Side-chain chemistry of an antibody Fv against an AlpA family phage regulatory protein

A surface that mixes exposed leucines with charged side chains and open backbone groups poses a chemical problem: a binder must cover the nonpolar parts while compensating the polar groups for the water they lose. The site considered here, formed by helices and a short loop of a bacterial AlpA family phage regulatory protein, was such a surface. All structures and effects on binding described below came from computation, and none was measured.

The target sequence was: MRILSKRQVKELVLYSPQHIARLEKAGQFPKRVQLGPSRVGWVEDEALDWLQKRLEARDEPVRHS

The starting antibody Fv was: VH: QVQLVQSGAEVKKPGSSVKVSCKASGYTFPVLHFEWVRQAPGQGLEWMGIIITLRDLTDYNQRFKGRVTITADESTSTAYMELSSLRSEDTAVYYCARVLNDDDDYDYLWGQGTLVTVSS VL: DIVMTQTPLSLSVTPGQPASISCRSSQSLELVPGMSVLHWYLQKPGQSPQLLIYEVSNRASGVPDRFSGSGSGTDFTLKISRVEAEDVGVYYCMQFLQFPRTFGQGTKLEIK

Co-folded model of the target and the binder:
């Protein structure tokens, strides 16, 4: 199991850090893993599975409230 | 300091194929994605497709699906776009691009472009 | 596909005067409430496109503050408070809410 750094996740997700933070807060992005007192990361397969689902769902509108 | 450097201009005949390369340099980690955009002379920008390098996940604009193939070689940080069954309407400048995210910043890096001319 | 419509397609401006370019999408570009996913690019003559404004209103690094973006939902505007000679080129809006990414037709800015 590989862990992506914050920088790697931001480059992978293709949205600004502000949008990524909103998705995570809304429970619409994989949860971070605490790696140390000031270090966080994300499970690589979880981030990629999230992205793959968005690619596969491109014809469905994103829900807005 | 990431740069995207593309292969040189090409002249092709109708019915043939072209393969354009895009090498990322000036960074310490593998590039996680590449996108391709083209621009016909005097025309606007047209998105062609994307590759996510960690799983070679691809998605293509429906207009090009079936004729475009995007691949990547992680060992050389190079992406390739191959367009087959070329027509004169495929004459365009082809760009590779990628999104850079860092802290609170956001940028979109473009290659220099590759002119592909399709003529008999 | 999301259709992006720019107006005007051509704009001729006296140096020092303001300019305004409109972009309309065929459907809402909100990914999350209050945040629309739309970029503005400038392609100067003979160059690759360059990012000016990301996500409606955020200036990319090195972009002068005379450039500003606004709008929400389906209606967006790029403004240049005082046009300078180096602003010549073609301006594109782009949505990135979904694939395929789609661009407006472009607005050619020329100096009068």

Residues are numbered sequentially along each chain, without an antibody numbering scheme, and binder residues are labelled heavy or light. Each design was made from the best variant so far, called the template, and compared with it.

The first design combined two heavy-chain substitutions, R to Y at position 98 and D to E at position 103, and its predicted effect was negative. Heavy R98 had formed a salt bridge with target E11. The tyrosine lay against that glutamate and hydrogen bonded to it, but offered no countercharge. Heavy E103 made a salt bridge with target K10, which the shorter aspartate had only grazed, while heavy R55 lost its hydrogen bond to the backbone of target D45. Losing the ion pair at target E11 may have outweighed the gains, although the substitutions were not separated.

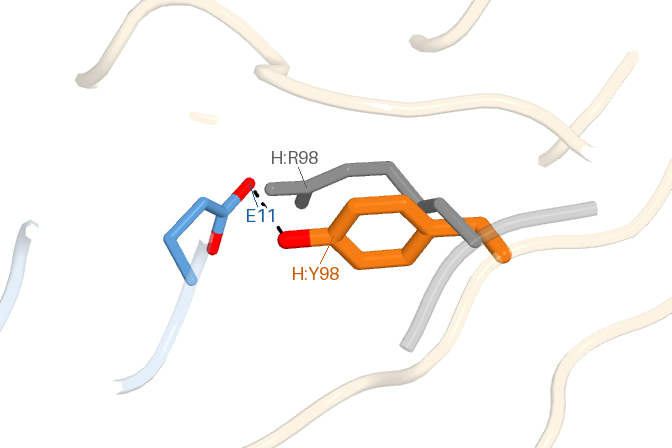
R to Y at heavy position 98 is shown beside target E11, with the old side chain gray, the new one orange and the target residue blue. In every panel, a dashed line is a polar contact in that particular model; the text goes by what most predictions agree on, which may be fewer bonds.

In the light chain, P to N at position 33 together with M to F at position 35 underperformed in silico. Light P33 had made no consistent contact, whereas light M35 had rested against target H19 and R22. The variant could not be placed reliably on the target, so its new contacts were unknown. Removing proline could have loosened CDR-L1, or a rigid ring could have fitted poorly where flexible methionine had lain.

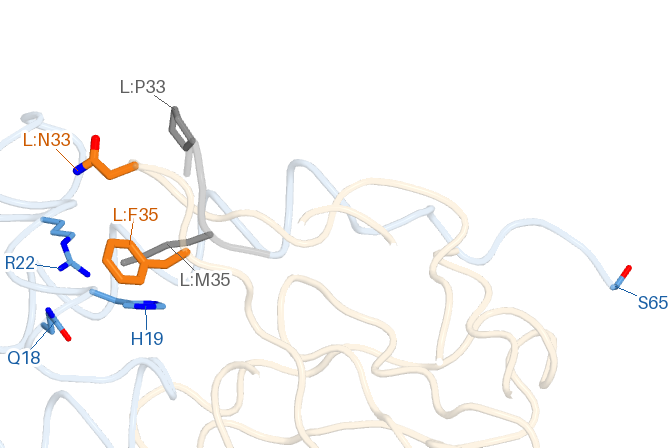
P to N at light position 33 and M to F at light position 35 are shown with target Q18, H19, R22 and S65.

The heavy-chain pair H to S at position 33 and Y to G at position 106 was predicted to weaken binding greatly. Heavy H33 had hydrogen bonded to the backbone of target E11 and touched target L14. Heavy Y106 had hydrogen bonded to the backbone of target L14 while lying against target Y15 and S16. No dependable model of the new complex emerged. Serine and glycine were probably too small to replace rings that both covered the target loop and reached the main chain.

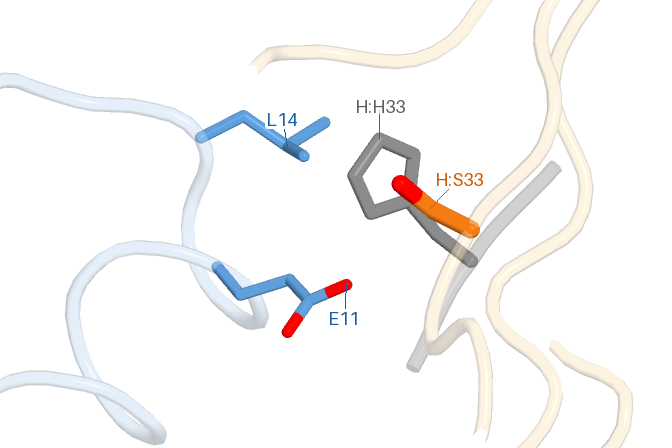
H to S at heavy position 33 is shown with target E11 and L14.

A single substitution, Y to K at position 106 of the heavy chain, had a strongly negative predicted effect. The binding geometry was again uncertain, but this time the result belonged to one position. Lysine is long, yet it lacks the flat face that tyrosine had presented to target Y15 and S16, and it cannot hold a polar group as rigidly toward the backbone of target L14. Length alone therefore seemed insufficient here.

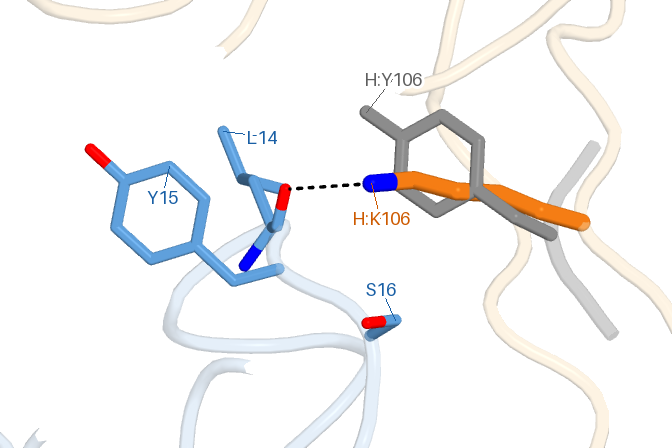
Y to K at heavy position 106 is shown with target L14, Y15 and S16.

Changing F to D at position 29 and R to M at position 98, both in the heavy chain, was predicted to impair binding. Heavy D29 kept the contact that phenylalanine had made with target R7 and added a salt bridge to it. Heavy M98, however, lost the arginine's pairing with target E11 and found no stable partner. Both designs that removed this arginine thus fell behind despite a new salt bridge elsewhere. That suggested a need for positive charge at heavy position 98, though neither design isolated it.

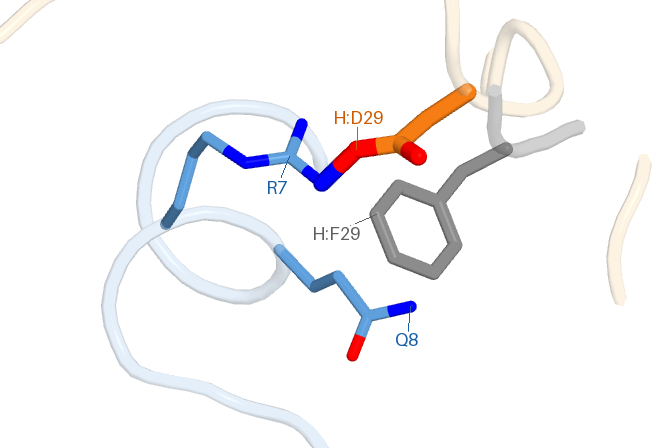
F to D at heavy position 29 is shown with target R7 and Q8.

With R to I at position 101 of the light chain, predicted binding was essentially unchanged. The arginine had only brushed target L14, and isoleucine made no persistent contact. Elsewhere, light F99 gained a contact with target R54 and heavy L54 lost one with target E44. The charge at this position apparently contributed little, and the starting Fv remained the template.

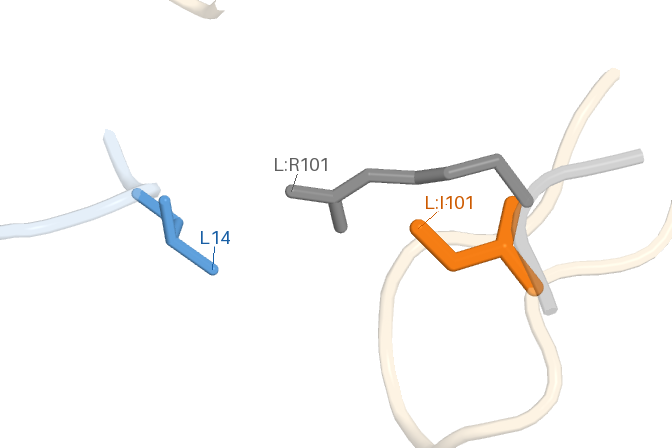
R to I at light position 101 is shown with target L14.

The design with F to V at position 96 of the light chain outperformed the template in silico. Like phenylalanine, valine lay against target Y15 and hydrogen bonded to it through the binder's backbone, an interaction that needs no particular side chain. Light V32 lost contact with target L23, and light V37 with target H19. These contacts did not explain the gain, although a compact side chain may have been easier to accommodate beside the target tyrosine. The substitution was carried forward.

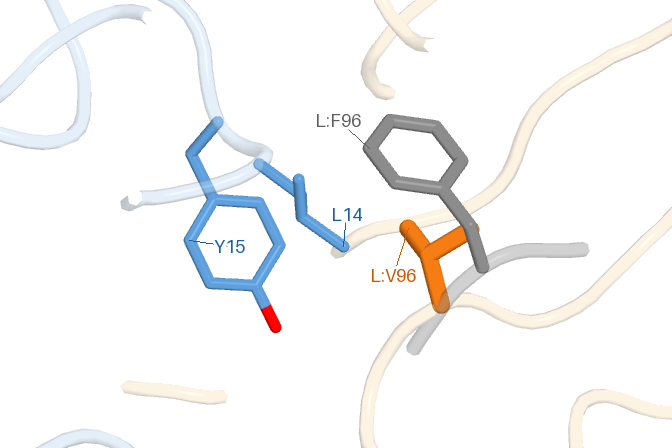
F to V at light position 96 is shown with target L14 and Y15.

On this template, Y to R at heavy position 106 with F to L at light position 99 was predicted to impair binding severely. Heavy Y106 had engaged the target loop from L14 to S16, while light F99 had touched target L55 and made a backbone hydrogen bond to target R58. The model was too uncertain to show what replaced these contacts. Given the earlier lysine variant, loss of the tyrosine was a plausible cause, and the effect of the leucine remained unresolved.

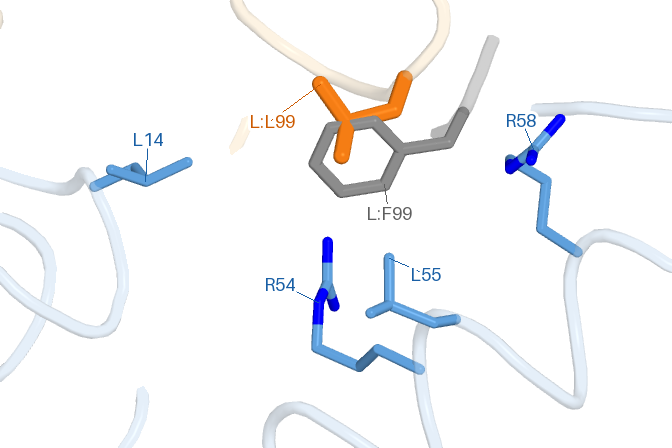
F to L at light position 99 is shown with target L14, R54, L55 and R58.

Two light-chain substitutions, V to Y at position 37 and E to N at position 55, gave a design that underperformed in silico by a wide margin. Light V37 had sat against target Y15. Light E55 had hydrogen bonded to the backbone and side chain of target S16 and to target H19. With no trustworthy arrangement of the new complex, the explanation was tentative: tyrosine may have crowded a space suited to valine, and the shorter, neutral asparagine may have fallen short of the glutamate's partners.

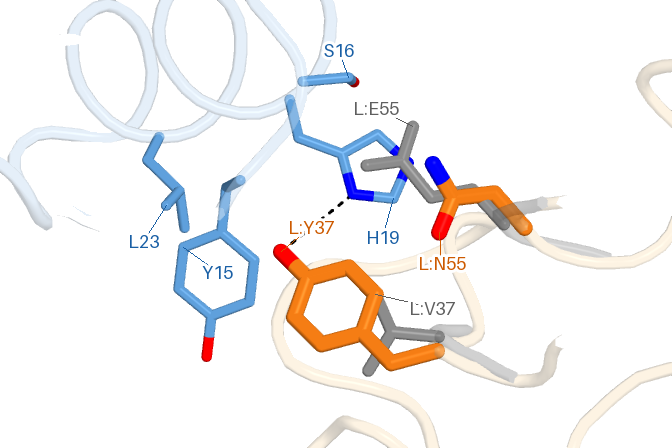
V to Y at light position 37 and E to N at light position 55 are shown with target Y15, S16, H19 and L23.

For P to L at position 30 and V to Y at position 99 of the heavy chain, the predicted effect was negative. Heavy position 30 stayed at the fringe of target E11, and heavy Y99 met target L14 just as valine had, so the contacts offered no explanation. Either the loss of proline's restraint on CDR-H1 or the added bulk in CDR-H3 could have been responsible.

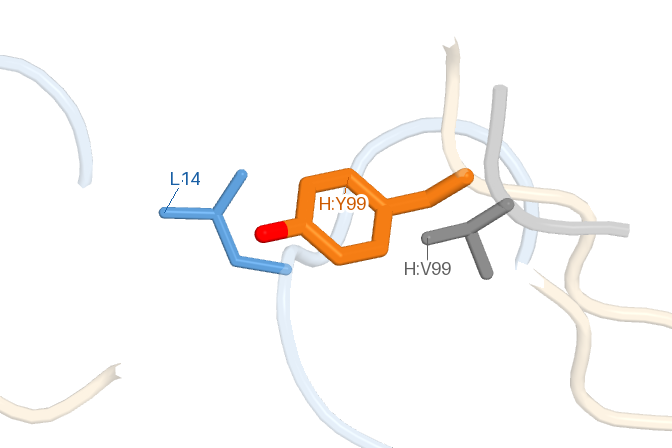
V to Y at heavy position 99 is shown with target L14.

Substituting R to K at position 101 of the light chain was about neutral in silico. Lysine, like arginine, made only glancing contact with target L14, although light F99 now reached that leucine. Together with the isoleucine variant, this pointed to a tolerant, peripheral position. The template kept its arginine.

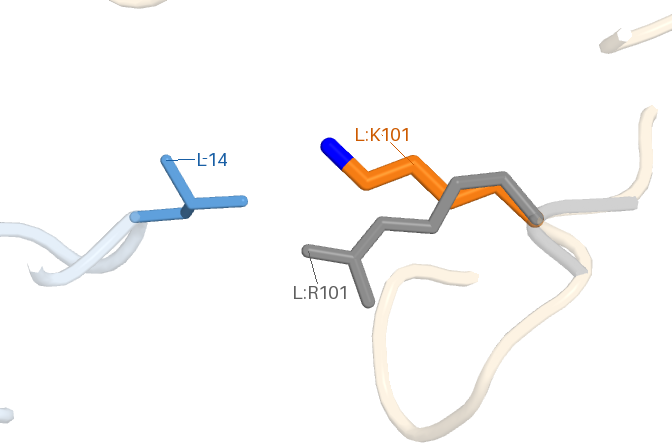
R to K at light position 101 is shown with target L14.

A design carrying P to A at position 30 and L to Q at position 32 of the heavy chain was predicted to weaken binding. Alanine, like proline, scarcely reached target E11. Heavy L32 had nestled among target Q8, E11 and L12, with a backbone hydrogen bond to that glutamate, whereas glutamine retained only the contact with target L12. A polar amide probably suited this helical patch less well than leucine. However, both designs lacking heavy P30 had underperformed, so a contribution from the proline could not be excluded.

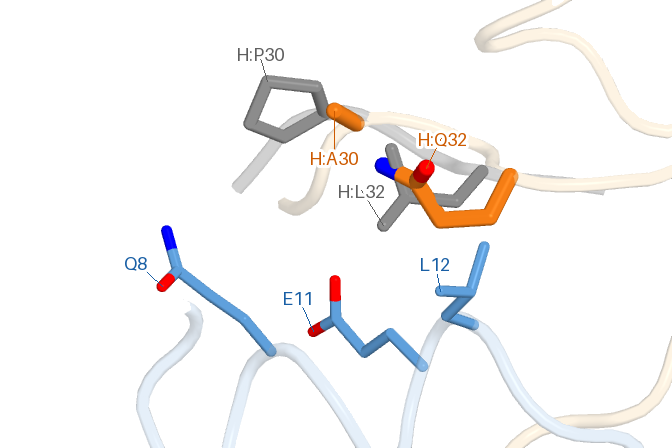
P to A at heavy position 30 and L to Q at heavy position 32 are shown with target Q8, E11 and L12.

The substitution L to D at position 31 of the light chain was predicted to strengthen binding. Leucine had contacted target Y15 and L23. Aspartate instead lay against target H19, hydrogen bonded to it and formed a salt bridge with target R54. In turn, light E55 lost its hydrogen bond to that histidine, and light L97 its backbone hydrogen bond to that arginine. Light V32 gained contact with target R22, and light D1 made a backbone hydrogen bond to target D59, though this brought like charges close together. A carboxylate between histidine and arginine appeared to be worth more than the nonpolar contacts it displaced, and this design became the template.

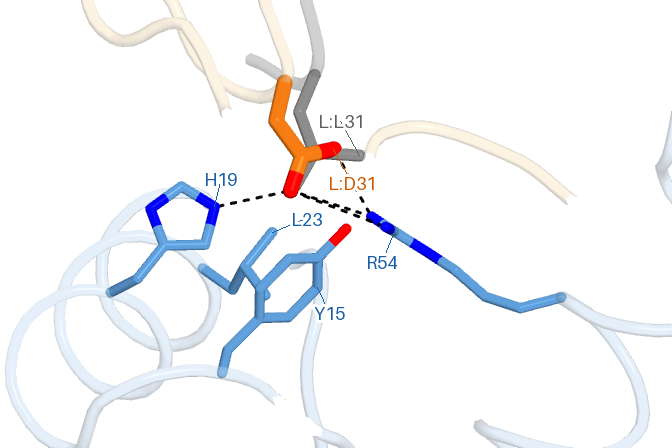
L to D at light position 31 is shown with target Y15, H19, L23 and R54.

In the heavy chain, L to M at position 57 with Y to D at position 108 had a positive predicted effect. Heavy L57 had touched target Q52 and L55, and the longer, more flexible methionine also reached target L51. Neither residue at heavy position 108 contacted the target consistently, but in the same loop heavy V99 gained contact with target K10 and heavy N101 a hydrogen bond to target E11. The benefit could have come from fuller coverage of the target leucines, an adjustment of CDR-H3, or both. The two substitutions were carried forward together.

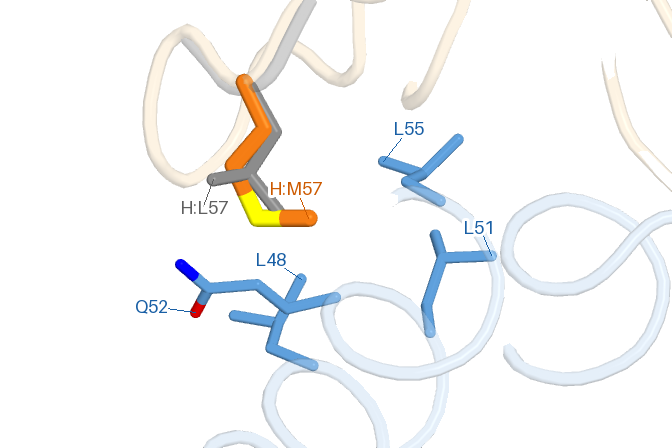
L to M at heavy position 57 is shown with target L48, L51, Q52 and L55.

Changing Y to R at position 54, in the light-chain framework, was predicted to weaken binding sharply. The tyrosine had rested on target S16, which arginine hardly reached. Heavy M57 also lost contact with target L55, and heavy V99 with target K10 and E11. New contacts, including heavy F29 with target R7 and a backbone hydrogen bond from light P33 to target R22, evidently did not compensate. The ring may have helped to seat the target loop, so that replacing it shifted the wider interface. The substitution was not kept.

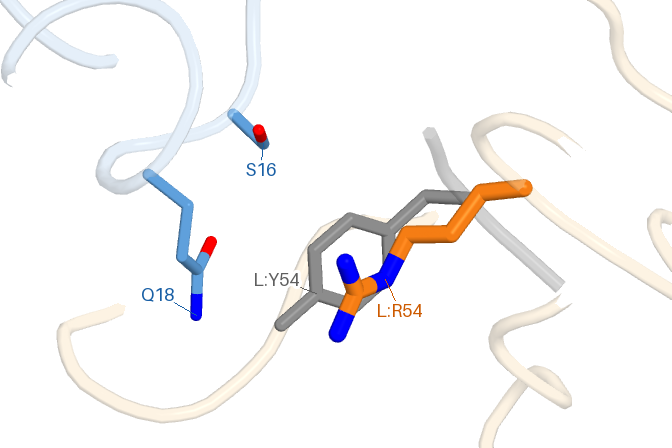
Y to R at light position 54 is shown with target S16 and Q18.

The best design overall carried L to D at position 31 and F to V at position 96 in the light chain, with L to M at position 57 and Y to D at position 108 in the heavy chain. It far outperformed the starting Fv in silico, and its interface was modelled with confidence.

Its sequence was: VH: QVQLVQSGAEVKKPGSSVKVSCKASGYTFPVLHFEWVRQAPGQGLEWMGIIITLRDMTDYNQRFKGRVTITADESTSTAYMELSSLRSEDTAVYYCARVLNDDDDYDDLWGQGTLVTVSS VL: DIVMTQTPLSLSVTPGQPASISCRSSQSLEDVPGMSVLHWYLQKPGQSPQLLIYEVSNRASGVPDRFSGSGSGTDFTLKISRVEAEDVGVYYCMQVLQFPRTFGQGTKLEIK

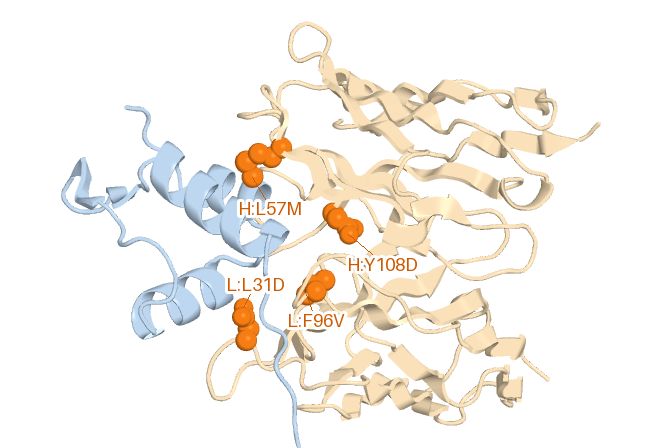
The whole final complex is shown with the target pale blue, the binder pale orange and the side chains that differ from the start as orange spheres.

Taken together, the predictions favored a binder that held the target loop from L14 to S16 with tyrosines at heavy 106 and light 54, and with valine in preference to phenylalanine at light 96. They also favored aspartate at light 31, facing target H19 and R54. Each of these preferences was supported by a single substitution. Paired substitutions suggested, less firmly, arginine at heavy 98 and histidine at heavy 33 for target E11, leucine at heavy 32 for the surrounding helix, glutamate at light 55 for target S16, and compact valines at light 37 and heavy 99. Methionine at heavy 57, over target L51 and L55, was favored in combination with aspartate at heavy 108, while light 101 tolerated both alternatives tried. The changes to avoid, according to the predictions, were replacing the loop-facing tyrosines with flexible cations and, more tentatively, putting large rings in place of those valines or giving up the ion pair with target E11 for a salt bridge elsewhere.